Designing a minibinder against an Escherichia coli protein

A tryptophan in the target's last helix lies beside a hydrophobic strand, forming part of a largely nonpolar site. The target is the Norphogenetic protein of Escherichia coli, or possibly one domain of it, and the binder is a 64-residue miniprotein. All structures and outcomes here are inferred from computer predictions, and none is measured.

Target sequence: MLLSLPDVKEREVRDGVLCFRRVAERGTEPKNTNSPEWRAWRWSAHFGLCEDENEIASGNSAYGALNLVFHIGFKHVALVGVDATQEPRVHSGGTPKNLSHLPLLFQSAREQIDVVSCGKMGGIPQMTLKEWLKNT

Starting binder: QFDFAIRVRIFTDDGESEVADAKLIRNENGELYAVIKEADDDEESADEFFEEIRKLLRELRRER

Predicted complex (target, then binder):
């Protein structure tokens, strides 16, 4: 359904595909390179969901999906399997995944949409999916 | 009650993609709820996610 091509200059609709402009953060590099804020800057995250219906905030695929459902008019969202864990680089032979910036992104959206975590992520309300579904 | 499943694919500048799956639910009062899962392109994982949500909703219906 949703596609966001890098630097798409114009909106277009293709056979069941919607295209959005991806909005990236262009602020000043944070001083502390070990901080979640630096990682958000490093991956060009945009804090807060885009209000313009033609735009999607950059920073993470689940965050972009949150922005999409926000455009559709959803007010209540649960995140499943969206984890903000930091994998050690020194002890792992695999690709490092440091997602410590995710709490900052989803926290920035809390004034716009009721988003909660059903995964390993702090900074927003946390509960099990079953508990959340009881309230729908 | 109506539900609907979508897959969201976001492309980066180098042509790689990131994927999320979402279950979109409209309850009988017209309220809109979404469950978003970050996906790994595995169709079996997406099917398991959607089936788990379906099972939970059935269980909650019985408990009421």
């Amino acid at each position: 359904m949703l596609l966001s091509l890098p630097d798409v200059k114009e909106r277009e609709v293709r056979d069941g595909v919607l295209c959005f402009r991806r909005v990236a953060e262009r602020g000043t590099e944070p001083k502390n390179t070990n901080s979640p804020e630096w990682r958000a800057w490093r991956w060009s995250a945009h804090f807060g969901l885009c209000e313009d219906e033609n735009e999607i905030a950059s920073g993470n695929s689940a965050y972009g999906a949150l922005n999409l459902v926000f455009h559709i008019g959803f007010k209540h969202v649960a995140l499943v399997g969206v984890d903000a864990t930091q994998e050690p680089r020194v002890h792992s032979g695999g690709t490092p995944k440091n997602l410590s910036h995710l709490p900052l992104l989803f926290q920035s959206a809390r004034e716009q949409i009721d988003v909660v975590s059903c995964g390993k992520m702090g900074g927003i309300p946390q509960m099990t999916l079953k508990e959340w579904l009881k309230n729908t | 009650q109506f539900d609907f499943a979508i897959r969201v694919r976001i492309f980066t500048d180098d042509g790689e993609s990131e994927v999320a799956d979402a279950k979109l639910i409209r309850n009988e009062n017209g309220e809109l709820y979404a469950v978003i899962k970050e996906a790994d392109d595995d169709e079996e994982s997406a099917d398991e996610f959607f089936e788990e949500i379906r099972k939970l909703l059935r269980e909650l219906r019985r408990e009421r």

At the start, the binder's third strand pairs with the target's strand, with backbone hydrogen bonds running from binder A34 and I36 to target H76, A78 and V80. Binder Y33 and V35 rest against the tryptophan, target W132. The binder's helix covers target L129 and L133, and its first two strands reach the target helix that carries S61 and A65. Each trial is compared with the baseline, the best design so far.

Q: Would the K37R variant be expected to bind less well than the starting baseline?

A: No, it is predicted to bind better, and the change is kept. On the binder's third strand, lysine only grazes target V80, while arginine brushes both V80 and V82. Its longer reach may help, though these contacts are light.

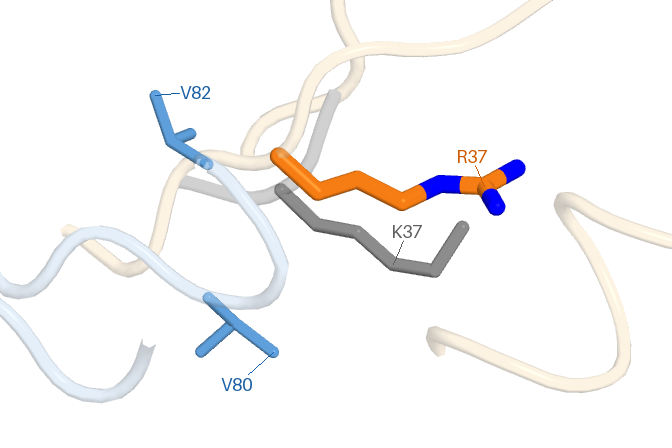
K37R beside target V80 and V82, with the old side chain in gray, the new one in orange and target residues in blue. In every panel, a dashed line is a polar contact in that particular model; a bond that most other predictions lack is treated as absent in the text.

Q: Is this a worse binder than the baseline after Q1M and I53V?

A: No, it binds better in the model, and both changes carry forward. Binder position 1 has no lasting target contact with either side chain. In the binder's helix, I53 lightly touches target L129, and valine adds a touch on L133. A smaller residue may let the helix settle differently, but neither change is tested alone.

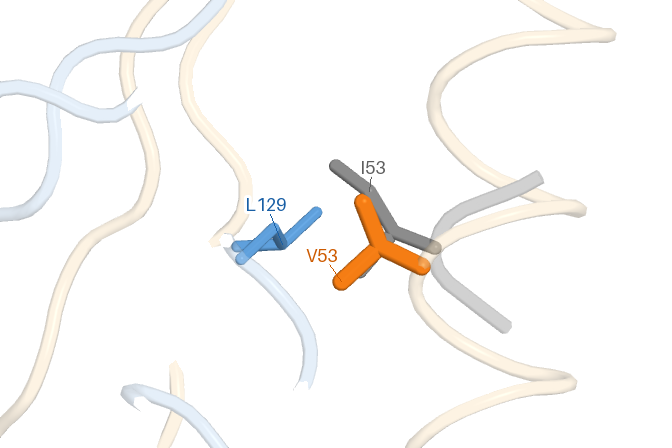
I53V with target L129.

Q: Could you tell me whether E18D with L57M loses or gains affinity?

A: It loses predicted affinity, so the baseline stands. Binder E18, on the second strand, hydrogen-bonds to the backbone of target S61. The shorter aspartate stays against S61 but drops that bond. In the binder's helix, methionine meets target L133 just as leucine does. The missing bond is a plausible cause, though L57M may contribute.

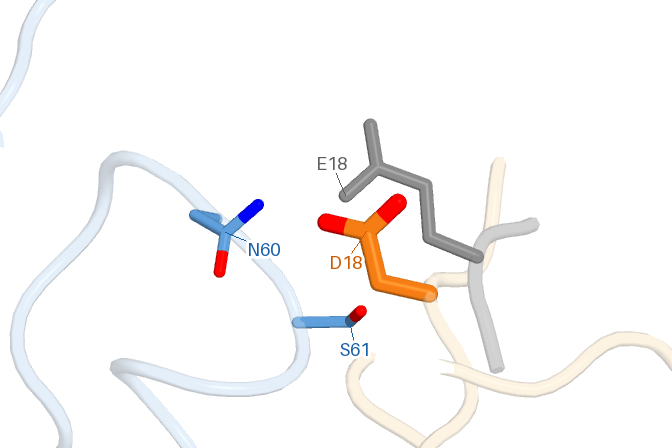
E18D near target N60 and S61.

Q: Would the F11P variant be preferred over the baseline for engaging the target?

A: No, the baseline is predicted to bind far better. In the baseline, F11 on the binder's first strand has no stable target contact. With proline, the backbone there hydrogen-bonds to target R22, and binder L56 gains target K130, but binder I10 loses target G64. Proline lacks an amide hydrogen and restricts the backbone, so it probably distorts the strand.

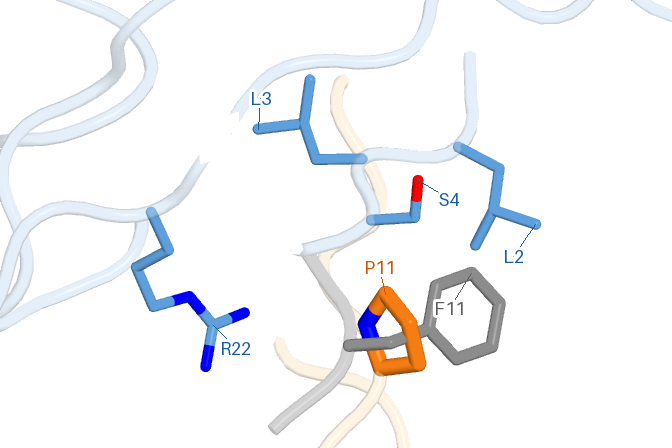
F11P with target L2, L3, S4 and R22.

Q: Do V8I, F11P and R26T together leave affinity intact?

A: No, computed affinity drops, and the set is discarded. On the binder's first strand, I8 lies against target A65 and L68 as valine does, while P11 only skims target S4 and R22. Binder position 26, on the second strand, stays off the interface. Binder Y33 also loses a hydrogen bond to the backbone of target N135. Given its effect alone, proline is the likeliest cause.

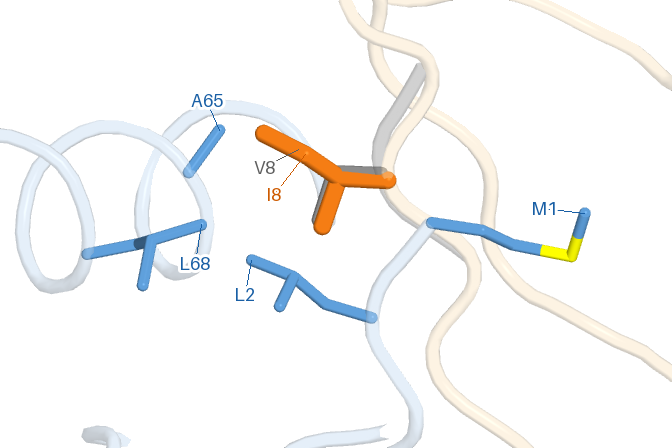
V8I with target M1, L2, A65 and L68.

Q: Would the I10F variant bind less well than the baseline?

A: No, it is expected to bind about as well, and it is not adopted here. On the binder's first strand, isoleucine covers target G64, and the larger ring extends to S61 and A65. Binder V8 meanwhile loses its hold on target A65, so the gain and loss may cancel.

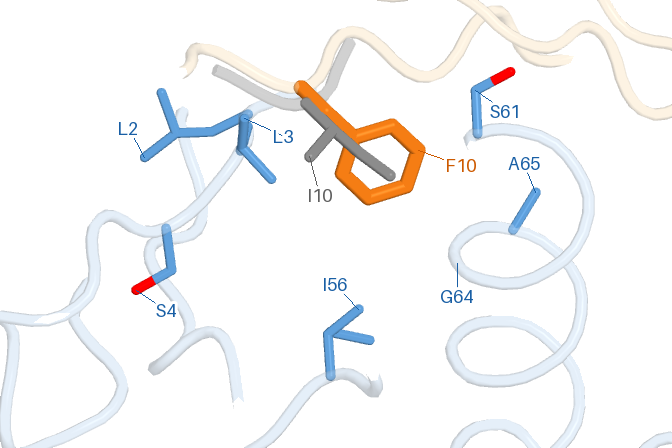
I10F among target residues including S61, G64 and A65.

Q: Is the design a worse binder after R37F?

A: Yes, it is predicted to bind far worse, and arginine stays. Binder R37 touches target V80 and V82 only lightly, yet with phenylalanine the model cannot place the binder reliably, leaving no new contacts to interpret. Since lysine and arginine both support a docked complex, this third-strand position may need a flexible, positively charged side chain.

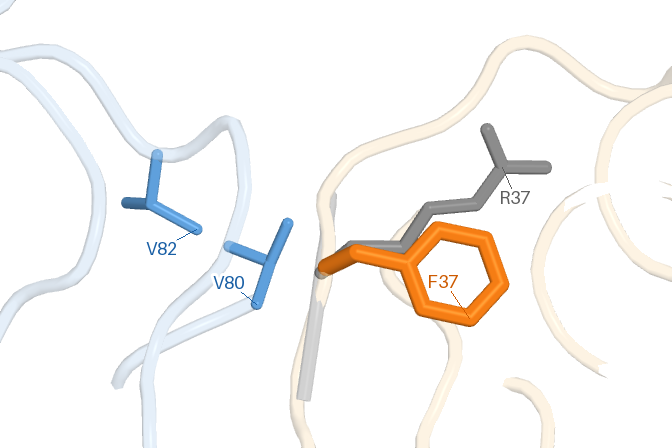
R37F with target V80 and V82.

Q: Can you say whether A20R loses or gains affinity relative to the baseline?

A: It loses a great deal of modelled affinity and is dropped. On the binder's second strand, alanine sits against target S61. Arginine hydrogen-bonds to S61 and spreads onto A62 and A65, but binder V8 and I10 lose target A65 and G64, respectively. The long side chain seems to crowd the first strand off this helix, at a cost its new contacts do not repay.

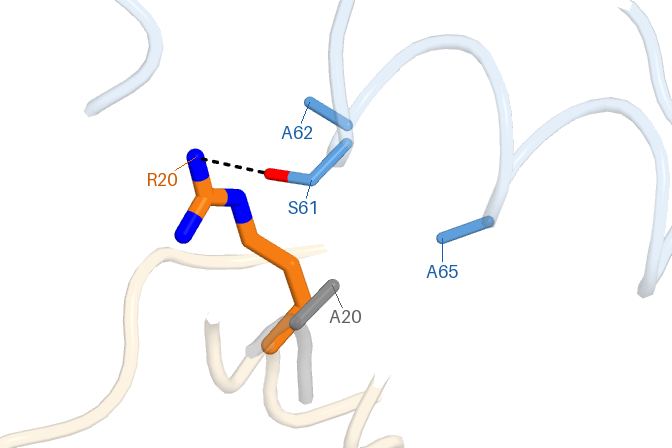
A20R beside target S61, A62 and A65.

Q: Would a variant with V8I, I10F and K23L be preferred over the baseline?

A: Yes, it is predicted to bind better and becomes the baseline. Binder I8 keeps target A65 and L68, while binder F10 holds target G64 and adds S61. Position 23, on the binder's second strand, makes no consistent contact before or after. The A65 contact that position 8 loses with I10F alone survives here, suggesting that isoleucine and phenylalanine fit well together, but K23L could also matter.

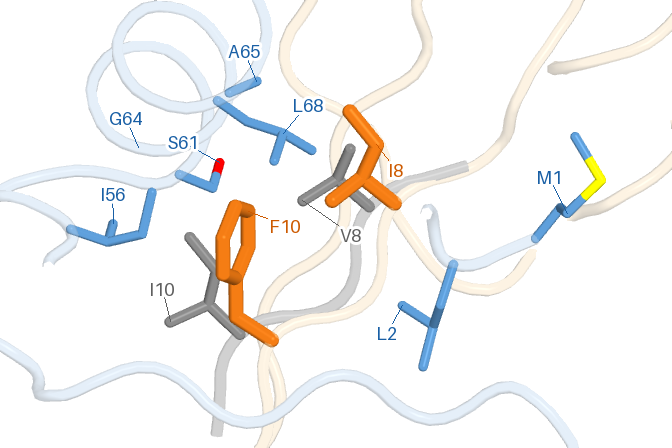
I10F and V8I with target residues including S61, G64, A65 and L68.

Q: Does T12K leave the binder's affinity intact?

A: Yes, predicted affinity is about the same, and the baseline keeps threonine. T12, on the binder's first strand, grazes target R22, whereas lysine finds no regular partner. Binder V19 also loses its backbone hydrogen bond to target S61. Neither contact appears essential here.

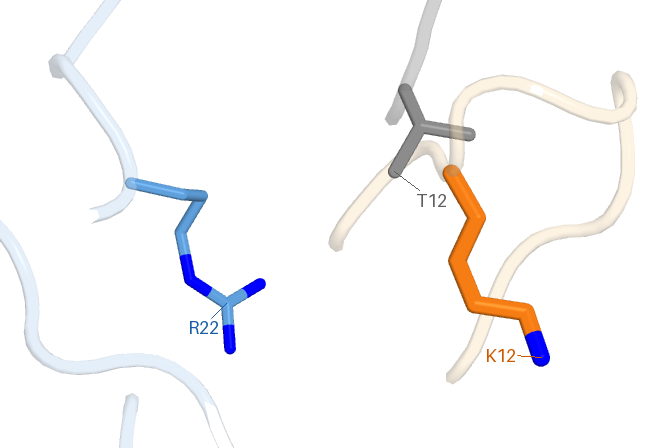
T12K near target R22.

Q: Would the A22V variant bind less well than the baseline?

A: Yes, it is computed to bind less well, so alanine remains. A22, on the binder's second strand, has no settled target contact. Valine just reaches target A65 and V69, while binder L56 loses target L129. The extra bulk may nudge the binder out of position for little return.

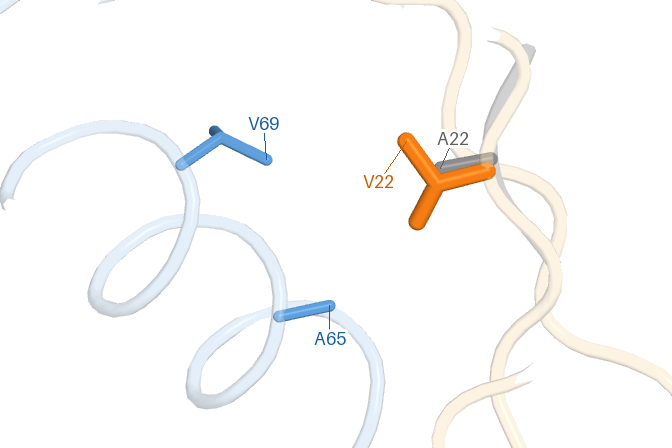
A22V with target A65 and V69.

Q: Is this a worse binder after R7Q, L60R and R64Y?

A: Yes, it binds worse in the prediction, and none is kept. Position 7, on the binder's first strand, brushes target M1 either way. In the binder's helix, L60 lies across target K130, L133 and K134. Arginine there hydrogen-bonds to L133 and T136 but gives up both lysines. At the binder's tip, tyrosine loses the bonds R64 makes to the backbone of target K134 and T136. Either loss could explain the result.

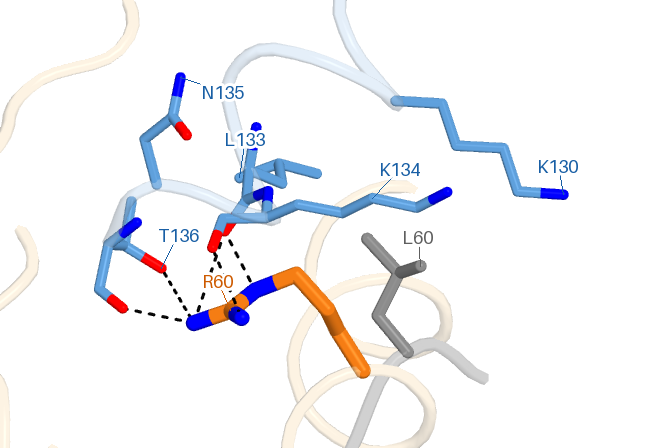
L60R with target K130, L133, K134, N135 and T136.

Q: Could you tell me whether F4R with T12K loses or gains affinity?

A: It loses predicted affinity, and the baseline is unchanged. On the binder's first strand, R4 meets target L2, where phenylalanine has no persistent contact, and K12 again leaves target R22. The binder shifts, taking its I8 off target A65 and L68 and moving its F10 from target G64 to L68. Since T12K alone is neutral, F4R is probably responsible, by itself or in combination.

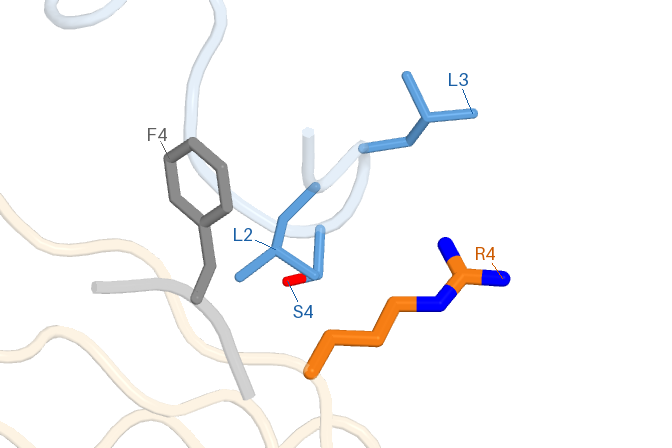
F4R near target L2, L3 and S4, with the old binder laid onto the new pose.

Q: Would a variant with F4K, A34S and E38D be preferred for engaging the target?

A: No, the baseline is expected to bind far better and is retained. Binder position 4 stays clear of the target. On the third strand, S34 keeps alanine's backbone bonds and its contact with target F74, while D38 trades a hydrogen bond to target N60 for a backbone bond to target V80. The binder shifts, and its I8 again loses target A65 and L68. A hydroxyl may suit the nonpolar surroundings of position 34 poorly, but the three effects cannot be separated.

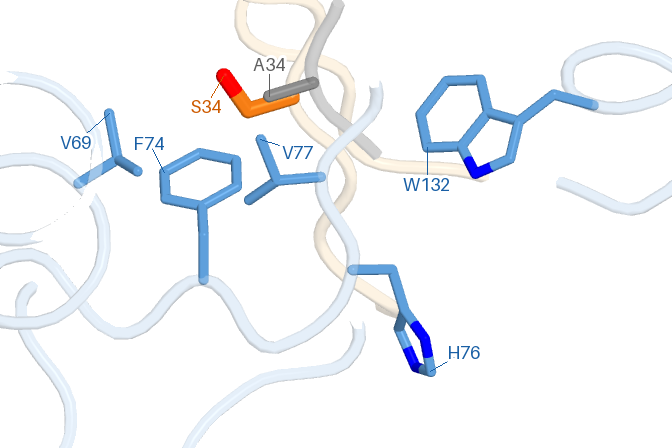
A34S with target V69, F74, H76, V77 and W132.

Q: Do R7M, V19T and I25F leave affinity intact?

A: No, modelled affinity drops, and all three are set aside. Binder M7 gains a backbone bond to target M1. On the binder's second strand, T19 loses valine's backbone bond to target S61, and F25 presses on target W132 and T136, where isoleucine skims F74 and L133. Binder V35 and L56 both lose target L129, and binder Y33 loses its bond to target N135. The ring may disturb this patch, though it is not tested alone.

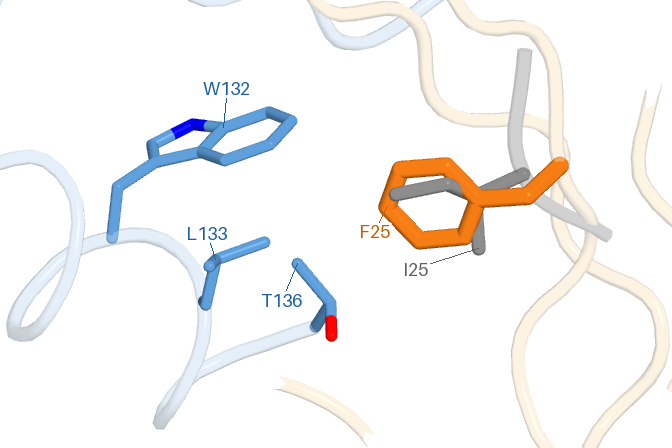
I25F beside target W132, L133 and T136.

Q: Would the E43D variant bind less well than the baseline?

A: No, it is predicted to bind about as well, and glutamate stays. Neither side chain engages the target from this position in the binder's helix, and the charge is unchanged, which probably explains the result.

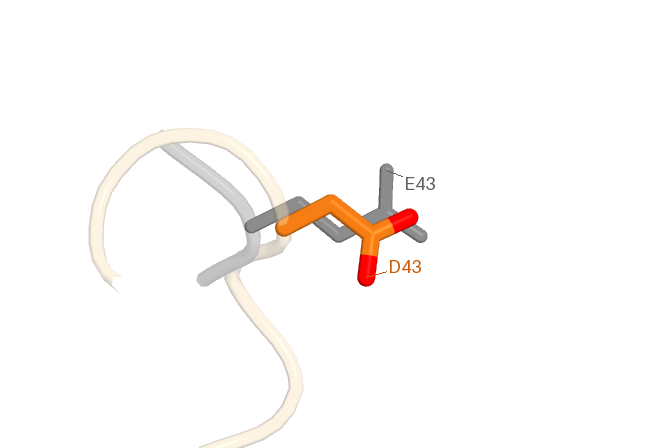
E43D, with no target residue close enough to be drawn.

The best design overall comes from the V8I, I10F and K23L trial and also carries K37R, Q1M and I53V. It is predicted to bind far better than the start, with a confidently modelled interface.

Final binder: MFDFAIRIRFFTDDGESEVADALLIRNENGELYAVIREADDDEESADEFFEEVRKLLRELRRER

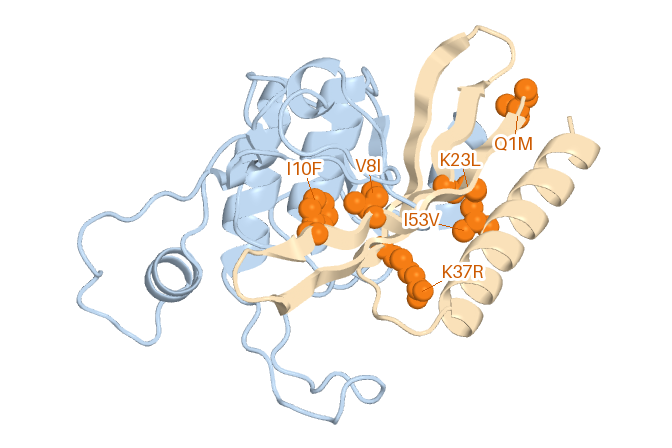
The final complex, with the target in pale blue, the binder in pale orange and side chains that differ from the start as orange spheres.

The predictions favor a binder whose third strand pairs with target H76, A78 and V80. Along that strand, the best design has an aromatic Y33 and a branched V35 against target W132, a small A34 against target F74, and a hydrophobic I36 among target A65, L66 and L79. At binder position 37, arginine is favored over lysine, and strongly over phenylalanine.

On one flank, the predictions favor nonpolar binder I8 and F10 against the target helix from S61 to L68, in a set that includes binder L23, with small alanines at binder positions 20 and 22. On the other, they favor keeping binder leucines 56, 57 and 60 around target L133, and binder R64 bonded to the end of the target chain. They disfavor proline at binder position 11, extra bulk at 20 or 22, and changes that win new contacts by displacing the packing on either flank.